# Nanobody variants against nitrogen regulatory protein P-II

The target was nitrogen regulatory protein P-II from Alphaproteobacteria, a signalling protein of nitrogen metabolism. Its site combined largely hydrophobic strands with loops bearing glycines, acidic residues and a phenylalanine.

Target sequence: MAHPRKKIEIIVEAPLQKPVLDWLSAQGVKGWSLFPRVIGGGKHGERSGDDITRAFDNVMIVAVATEPVARVVLDGFHTRFADAVAVVYISDVEVSRADRF

Starting binder, a 119-residue nanobody (VHH): QVQLQESGGGLVQAGGSLRLSCAASGFTYSIQKTGWYRQAPGKEREFVAAIYLSGRTEYADSVKGRFTISRDNAKNTVYLQMNSLKPEDTAVYYCAALAIEGLEILRYWGQGTQVTVSS

This is the structural model for those sequences.
């Protein structure tokens, strides 16, 4: 039986990954996956640099949580990290095992 | 086309000052953060200073008290005032900007400007 949950995705500068992960845990997020070296692009901006340095590396943090926890993260992120250059969103997912989220 | 153009580099004696400029053009989205990075020969590029959309600033420990980052929104230009320069500040200085486009963080670099501080 599938169980509804929310997927949380956060793209943020690498130096902020530890503070963000610590904060997610404090809000009740039980686990996460980290995708290092996320490269972004868009229709008007392609000179992201070939990363001669890792100074501007972005990471993607993915977590699945109950809706109340995910809402706290979504609503509170920019209050907690007011200057973070970050993209934060949630989406509907179903999980095969509810007790892990 | 999105561009970051640095200027103001040059040769200066130790104890002197320089002001670097980073002019941004072609951005259709708000720049969230503009920063200066530097790379000395044989070393990795390192952070120097940044200014956020809010106006908050950050500095590397090695430049605190000597360097000041500022922004002129009317000219879409960020400045790095470098005072009390040391030979250790010799490097190519790069301007970098972060912007959000849709769901993505886009990173832009300038071509760099050489700063040389002689003894």
């Amino acid at each position: 039986m599938a169980h509804p949950r929310k997927k949380i995705e956060i793209i943020v500068e690498a130096p902020l990954q530890k503070p963000v992960l610590d904060w997610l845990s404090a809000q009740g997020v039980k686990g996460w996956s980290l995708f290092p070296r996320v490269i972004g692009g868009g229709k008007h901006g392609e000179r992201s640099g070939d990363d001669i340095t890792r100074a501007f590396d972005n990471v993607m943090i993915v977590a699945v949580a109950t809706e109340p926890v995910a809402r706290v993260v979504l609503d509170g992120f920019h209050t907690r990290f007011a200057d973070a250059v970050a993209v934060v969103y949630i989406s509907d997912v179903e999980v095969s095992r509810a007790d892990r989220f | 086309q999105v561009q970051l153009q640095e200027s103001g580099g040059g040769l200066v004696q130790a104890g002197g000052s320089l002001r670097l400029s980073c002019a941004a053009s072609g951005f259709t989205y708000s720049i969230q953060k503009t920063g200066w990075y530097r790379q000395a020969p044989g070393k990795e590029r390192e952070f120097v200073a940044a200014i956020y959309l809010s106006g908050r600033t950050e500095y590397a420990d090695s430049v605190k008290g000597r360097f000041t980052i500022s922004r002129d929104n009317a000219k879409n230009t960020v400045y790095l005032q470098m005072n009390s320069l040391k030979p250790e500040d010799t490097a190519v200085y790069y301007c970098a900007a972060l912007a959000i486009e849709g769901l993505e963080i886009l990173r832009y670099w300038g071509q760099g400007t050489q700063v040389t501080v002689s003894s």

All structures and binding outcomes were computed, and none was measured. Numbering ran sequentially along each chain and followed no antibody scheme.

In the starting model, the binder's CDR3 covered the strands around target Val85 and reached the neighbouring loops. CDR1 met target Glu13, CDR2 met target Asp83, and framework residues rested against target Phe56. Each variant was made from, and compared with, the best design so far, called the reference.

## 1. Arg107Ser

Binder Arg107, in CDR3, touched target Phe56 and Asp57 and hydrogen-bonded to Asn58 and the Phe56 backbone. In simulations of the complex, the Arg107Ser variant was predicted to bind about as favorably as the reference, which was retained. Serine kept only the Phe56 contact, suggesting that arginine's hydrogen bonds brought little net benefit in this pose.

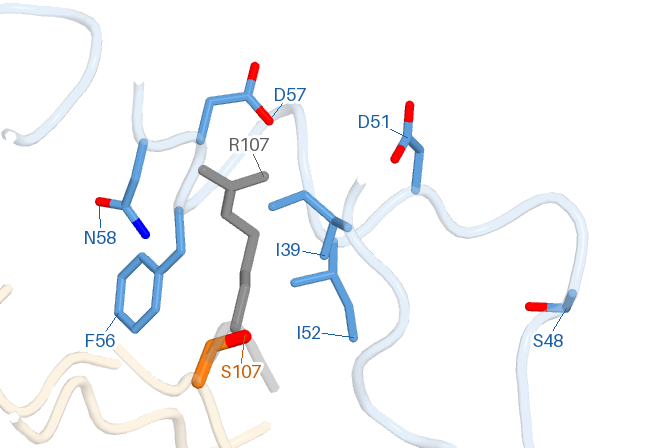
Arg107Ser near target Phe56, Asp57 and Asn58, with the old side chain gray, the new one orange and target residues blue. Throughout, dashed lines are the polar contacts of just the one model drawn; the text goes by what most predictions agree on, which may be fewer bonds.

## 2. Leu103Arg, Leu106Arg and Arg107Ile

In CDR3, Leu103 lay against target Val87 and Tyr89, Leu106 against Gly40 and Gly41, and Arg107 along Phe56 to Asn58. What these mutations did to predicted binding was essentially nothing, and they were dropped.

The pose shifted, leaving Arg103 on target Tyr89, Ile107 on Phe56 and Arg106 without a steady partner. Binder Lys33 gained contact with target Phe56, possibly offsetting the losses.

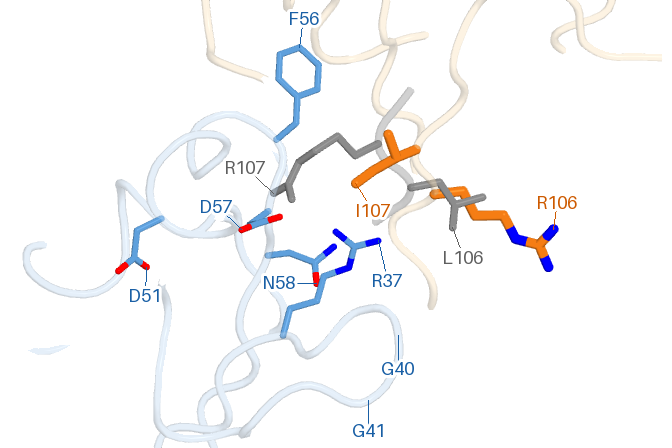
Arg107Ile and Leu106Arg with target Gly40, Gly41 and Phe56.

## 3. Arg56Ser

Binder Arg56, in CDR2, lay against target Asp83 and formed a salt bridge with it. When binding was computed for Arg56Ser, the result was a gain, and the variant became the reference.

Serine hydrogen-bonded to the same aspartate. An exposed salt bridge competes with water and restrains a long side chain, so a short hydroxyl may have engaged the carboxylate at lower cost.

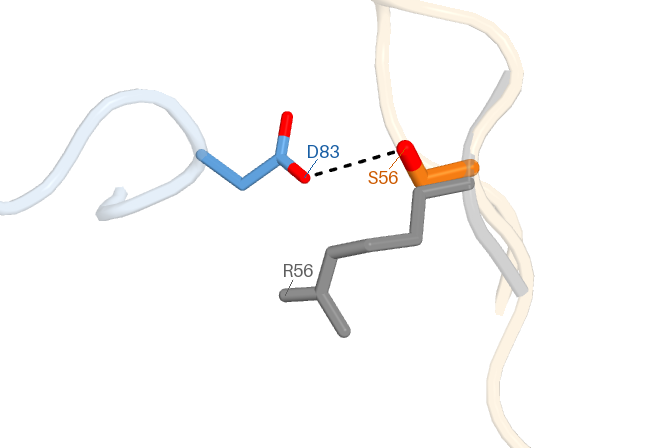
Arg56Ser beside target Asp83.

## 4. Leu103Ile

Binder Leu103 rested on the target strand carrying Val87 and Tyr89. In this model, Leu103Ile appeared to leave the binder no better or worse at binding, so the reference stood. Isoleucine kept both contacts, consistent with a patch indifferent to this change in branching.

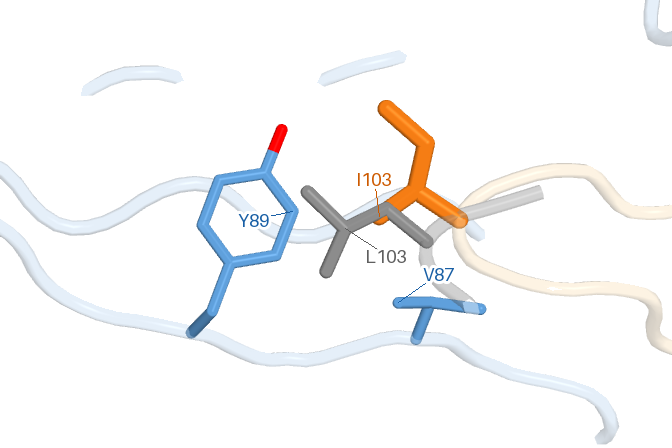
Leu103Ile against target Val87 and Tyr89.

## 5. Tyr52Asp, Ser56Phe and Leu103Asp

In CDR2, Tyr52 touched target Asp83 and Ser56 hydrogen-bonded to it, while CDR3 Leu103 covered target Val87 and Tyr89. Following these mutations, the binder was predicted to bind far less tightly, and the variant was discarded.

No reliable pose emerged, so contacts could not explain the loss. Plausibly, binder Asp52 repelled target Asp83, phenylalanine removed a hydrogen bond, and binder Asp103 put charge on a hydrophobic patch.

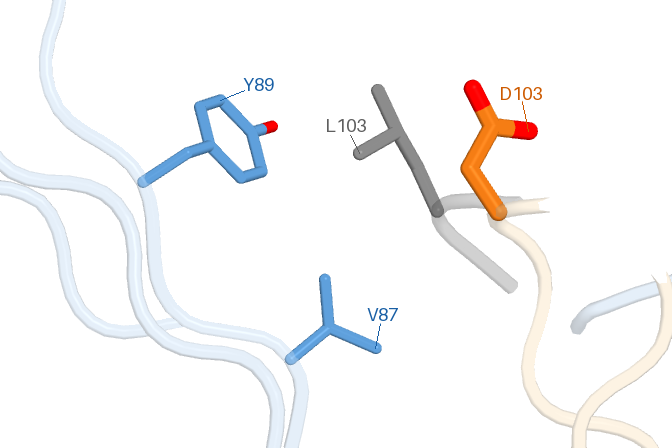
Leu103Asp, laid onto the earlier design's pose, with target Val87 and Tyr89.

## 6. Leu103Met

Binder Leu103 still contacted target Val87 and Tyr89. Leu103Met seemed not to matter for predicted binding and was not kept. The more flexible methionine touched only Tyr89, suggesting that this position did not need to reach Val87.

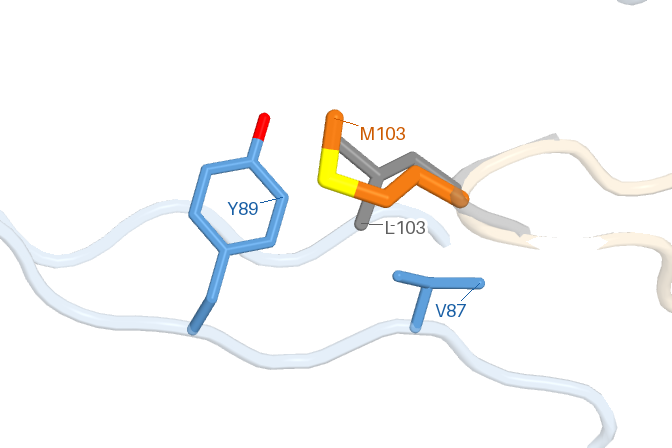
Leu103Met with target Val87 and Tyr89.

## 7. Tyr108Phe

Binder Tyr108, at the end of CDR3, only grazed target His44. In simulations, the Tyr108Phe variant was computed to bind about as favorably as the reference, which stayed in place. Phenylalanine was equally peripheral, so the hydroxyl probably contributed little here.

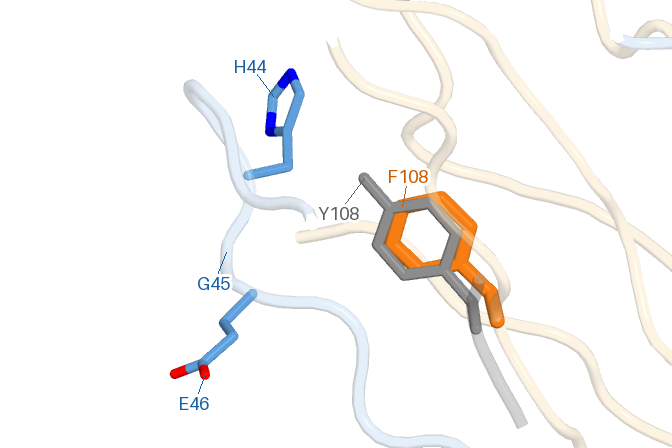
Tyr108Phe near target His44, Gly45 and Glu46.

## 8. Leu98Lys, Glu101Gln and Leu103Ile

Within CDR3, Leu98 touched target Glu13 and Val85, Glu101 touched Gly42, and Leu103 touched Val87 and Tyr89. The effect of these mutations on predicted binding was to improve it, and all three were carried forward.

In a shifted pose, Lys98 kept leucine's contacts and added a salt bridge to target Glu13, packing against Phe56, and hydrogen bonds to Asn58 and the Phe56 backbone. Gln101 had no steady partner, and Ile103 kept the old contacts. Binder Tyr37, Arg45 and Ala96 gained contacts with target Thr53, Ile52 and Phe56, respectively.

Lysine was a plausible contributor, since its hydrocarbon stem can pack like leucine while its amine reaches polar partners. Leu103Ile alone had been neutral, but this variant did not separate the mutations' effects.

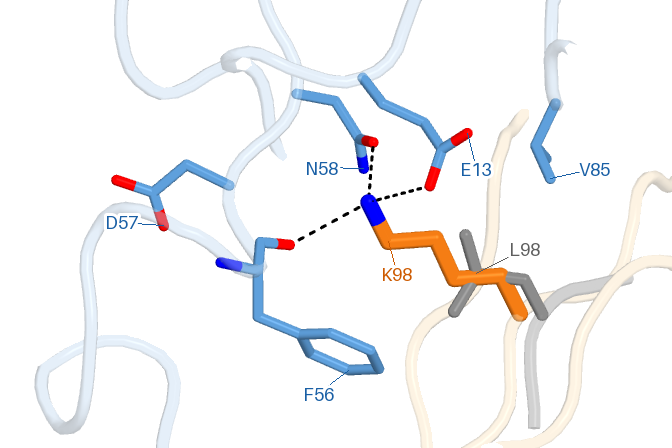
Leu98Lys among target Glu13, Phe56, Asn58 and Val85.

## 9. Glu104Gly

Binder Glu104, in CDR3, leaned on target Gly40. Binding was modelled for Glu104Gly, and the result was a gain over the reference, which this variant replaced.

Glycine only brushed target Gly40 and Gly41, and binder Leu106 left Gly40. However, binder Arg107 gained a backbone-to-backbone hydrogen bond with target Ser48, plus packing and a salt bridge with Asp51. Removing a charged side chain or freeing the backbone may have let CDR3 settle against this loop.

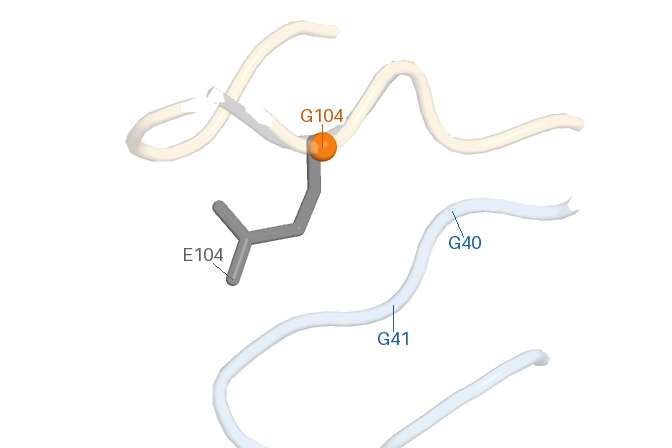
Glu104Gly beside target Gly40 and Gly41.

## 10. Gln32Trp, Tyr52Asn and Gln101Trp

CDR1 Gln32 touched target Val85, and CDR2 Tyr52 touched Asp83. CDR3 Gln101 now met target Gly42 and hydrogen-bonded to the Lys43 backbone. In this model, the mutations appeared to leave the binder worse at binding, and they were dropped.

Each new residue kept its neighbours, but Trp101 traded the hydrogen bond for packing. Binder Lys33 lost target Val85, and binder Arg107 lost its Ser48 bond and Asp51 packing. The bulky tryptophans may have disturbed the fit, though no mutation was isolated.

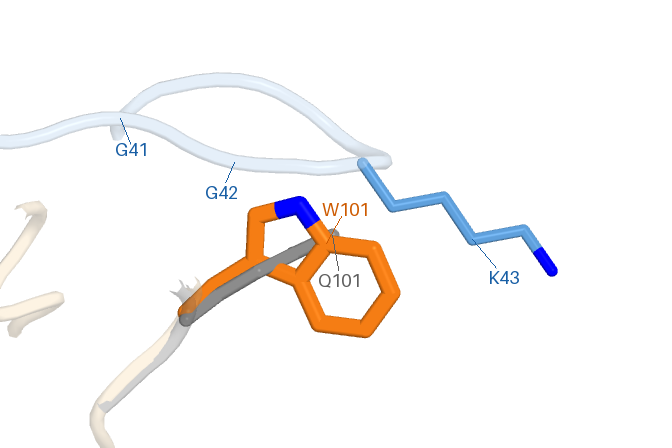
Gln101Trp with target Gly41, Gly42 and Lys43.

## 11. Arg107Tyr

Binder Arg107 now formed salt bridges with target Asp51 and Asp57, touched Phe56 and shared a backbone hydrogen bond with Ser48. Following Arg107Tyr, the binder was expected to bind less tightly, so arginine stayed.

Tyrosine lay along target Ser48 to Asp50 and Phe56, hydrogen-bonding to the Gly49, Asp50 and Phe56 backbones. The salt bridges disappeared, as did the bond from binder Lys98 to target Phe56. Arginine had been replaceable earlier, so its charge probably became valuable once it reached the aspartates.

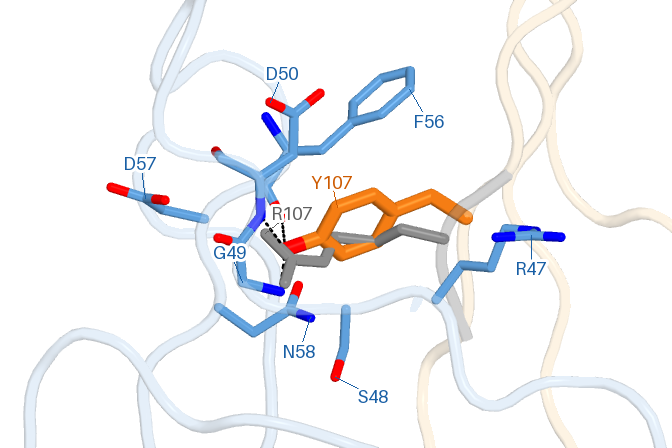
Arg107Tyr with target Ser48, Gly49, Asp50, Phe56 and Asp57.

## 12. Ile100Arg, Gly104Glu and Leu106Arg

In CDR3, Ile100 covered target Val85 and Val87, Gly104 skimmed Gly40 and Gly41, and Leu106 touched Gly41. The combination seemed to hurt predicted binding greatly and was rejected.

Arg100 kept only target Val87, Glu104 met Gly40, and Arg106 met Gly41 and Gly42. Binder Arg107 lost its bond to target Ser48. Charge on the valine patch and reversal of the favorable Glu104Gly were both plausible causes, whereas Leu106Arg had been tolerated in variant 2.

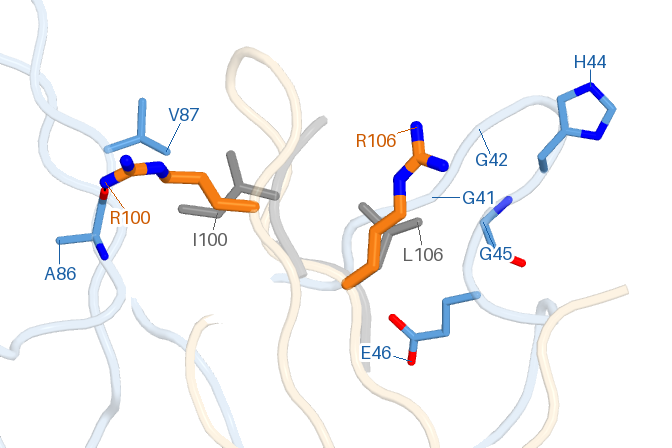
Leu106Arg and Ile100Arg with target Gly41, Gly42 and Val87.

## 13. Ile103Trp

Binder Ile103 sat on target Val87 and Tyr89. In simulations, the Ile103Trp variant was predicted to bind less favorably than the reference and was set aside.

Tryptophan kept both partners, while binder Leu106 regained target Gly40 and binder Arg107 lost its packing against Asp51. Since slimmer side chains had been tolerated, the rigid indole may have nudged CDR3 out of position.

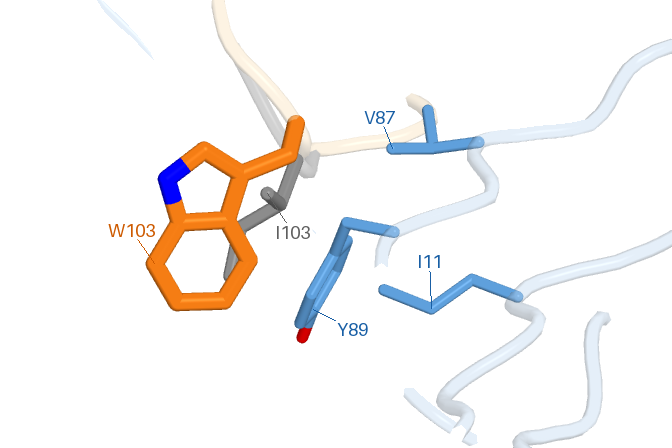
Ile103Trp near target Ile11, Val87 and Tyr89.

## 14. Ala97Tyr, Leu106Tyr and Arg107Leu

In CDR3, Ala97 scarcely reached target Phe56, Leu106 touched Gly41, and Arg107 engaged Ser48, Asp51, Phe56 and Asp57. What these mutations did to predicted binding was reduce it sharply, and the reference stood.

Tyr106 gained hydrogen bonds to the target Gly41 and Gly42 backbones, but Leu107 kept only Phe56. Tyr97 made no steady target contact, and binder Ala96 lost target Phe56. The missing salt bridges and added bulk at the CDR3 base may have outweighed the new bonds.

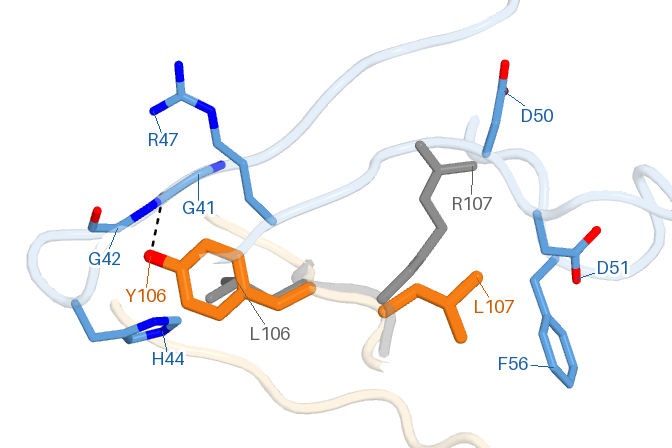
Arg107Leu and Leu106Tyr with target Gly41, Gly42, Asp51 and Phe56.

## 15. Ser54Thr

Binder Ser54, in CDR2, hydrogen-bonded to target Asp83. Computed binding for Ser54Thr was roughly at parity with the reference, which was kept.

Threonine's hydroxyl preserved the bond. Binder Arg107 lost its links to target Ser48 and Asp51 without an evident penalty, which the contacts did not explain and which cautioned against treating those links as essential.

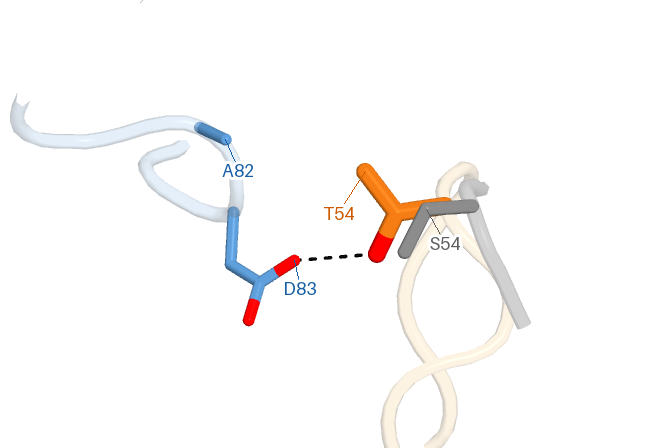
Ser54Thr beside target Ala82 and Asp83.

## 16. Lys98Leu, Gly102Glu and Gly104Arg

Binder Lys98 engaged target Glu13, Phe56, Asn58 and Val85. Further along CDR3, Gly102 grazed target Val87, and Gly104 grazed Gly40 and Gly41. In this model, the mutations appeared to leave the binder much worse at binding, and none was kept.

Leu98 touched target Glu13 and Val85 without lysine's polar bonds, Glu102 stayed marginal, and Arg104 met Gly41. Binder Ala96 lost target Phe56, and binder Arg107 lost its Ser48 bond and Asp51 packing. The result fitted a role for lysine, although replacing the glycines could also have strained the loop.

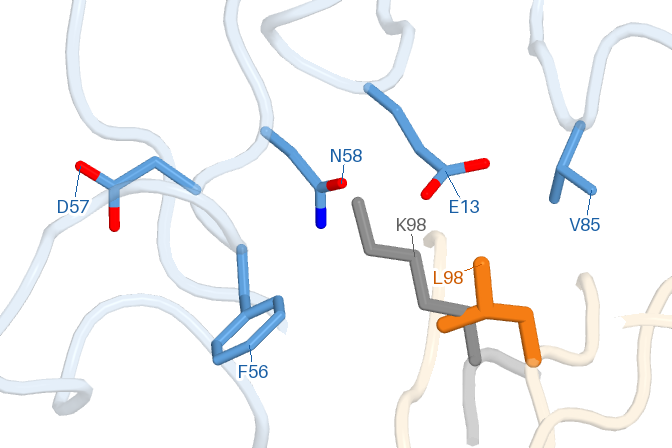
Lys98Leu among target Glu13, Phe56, Asn58 and Val85.

## 17. Ala97Val, Ile100Glu and Leu106Glu

In CDR3, Ala97 lay just within reach of target Phe56, Ile100 covered Val85 and Val87, and Leu106 touched Gly41. These mutations seemed to hurt predicted binding severely and were discarded.

Val97 had no steady partner. Glu100 lost target Val87 but hydrogen-bonded to the Ala86 backbone, while Glu106 bonded to the backbone from Gly42 to Gly45. Binder Val2 and Thr28 reached target His44, and binder Arg107 lost Ser48 and Asp51. The added hydrogen bonds may not have repaid the cost of stripping water from the carboxylates.

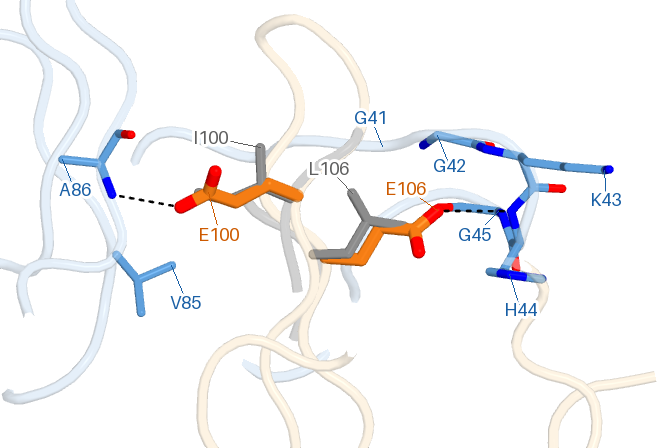
Leu106Glu and Ile100Glu with target Gly41 to Gly45, Val85 and Ala86.

## The final design and what the target wants

Variant 9 was the best overall, carrying Arg56Ser, Leu98Lys, Glu101Gln, Leu103Ile and Glu104Gly. Its predicted binding was far better than the starting design's, and its interface was modelled with moderate confidence.

Final sequence: QVQLQESGGGLVQAGGSLRLSCAASGFTYSIQKTGWYRQAPGKEREFVAAIYLSGSTEYADSVKGRFTISRDNAKNTVYLQMNSLKPEDTAVYYCAAKAIQGIGILRYWGQGTQVTVSS

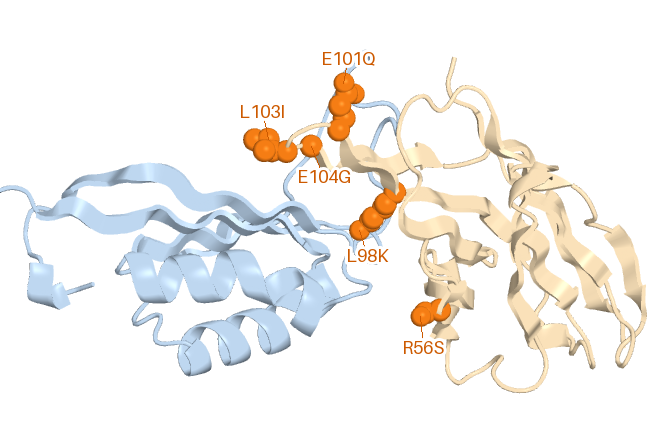
The final complex, with the target pale blue, the binder pale orange and side chains that differ from the start as orange spheres.

The predictions favored aliphatic side chains over the target's strands: binder Ile100 on Val85 and Val87, and leucine, isoleucine or methionine at 103 near Tyr89. Binder Ile105 also covered the strands, and framework Tyr37 and Trp109 met target Phe56, but these were never varied.

Around that core, the favored designs placed binder Lys98 against target Glu13, glycine at binder position 104 and, in the resulting pose, Arg107 near target Asp51 and Asp57. Small hydroxyl side chains at binder positions 54 and 56 suited target Asp83.

The predictions disfavored tryptophan at binder position 103, tyrosine at 107 once the salt bridges had formed, and combinations that put charge at 100, restored it at 104, or placed aspartates at 52 and 103. Extra hydrogen bonds to the target's glycine-rich loop did not rescue variants that gave up hydrophobic packing or charge pairing elsewhere.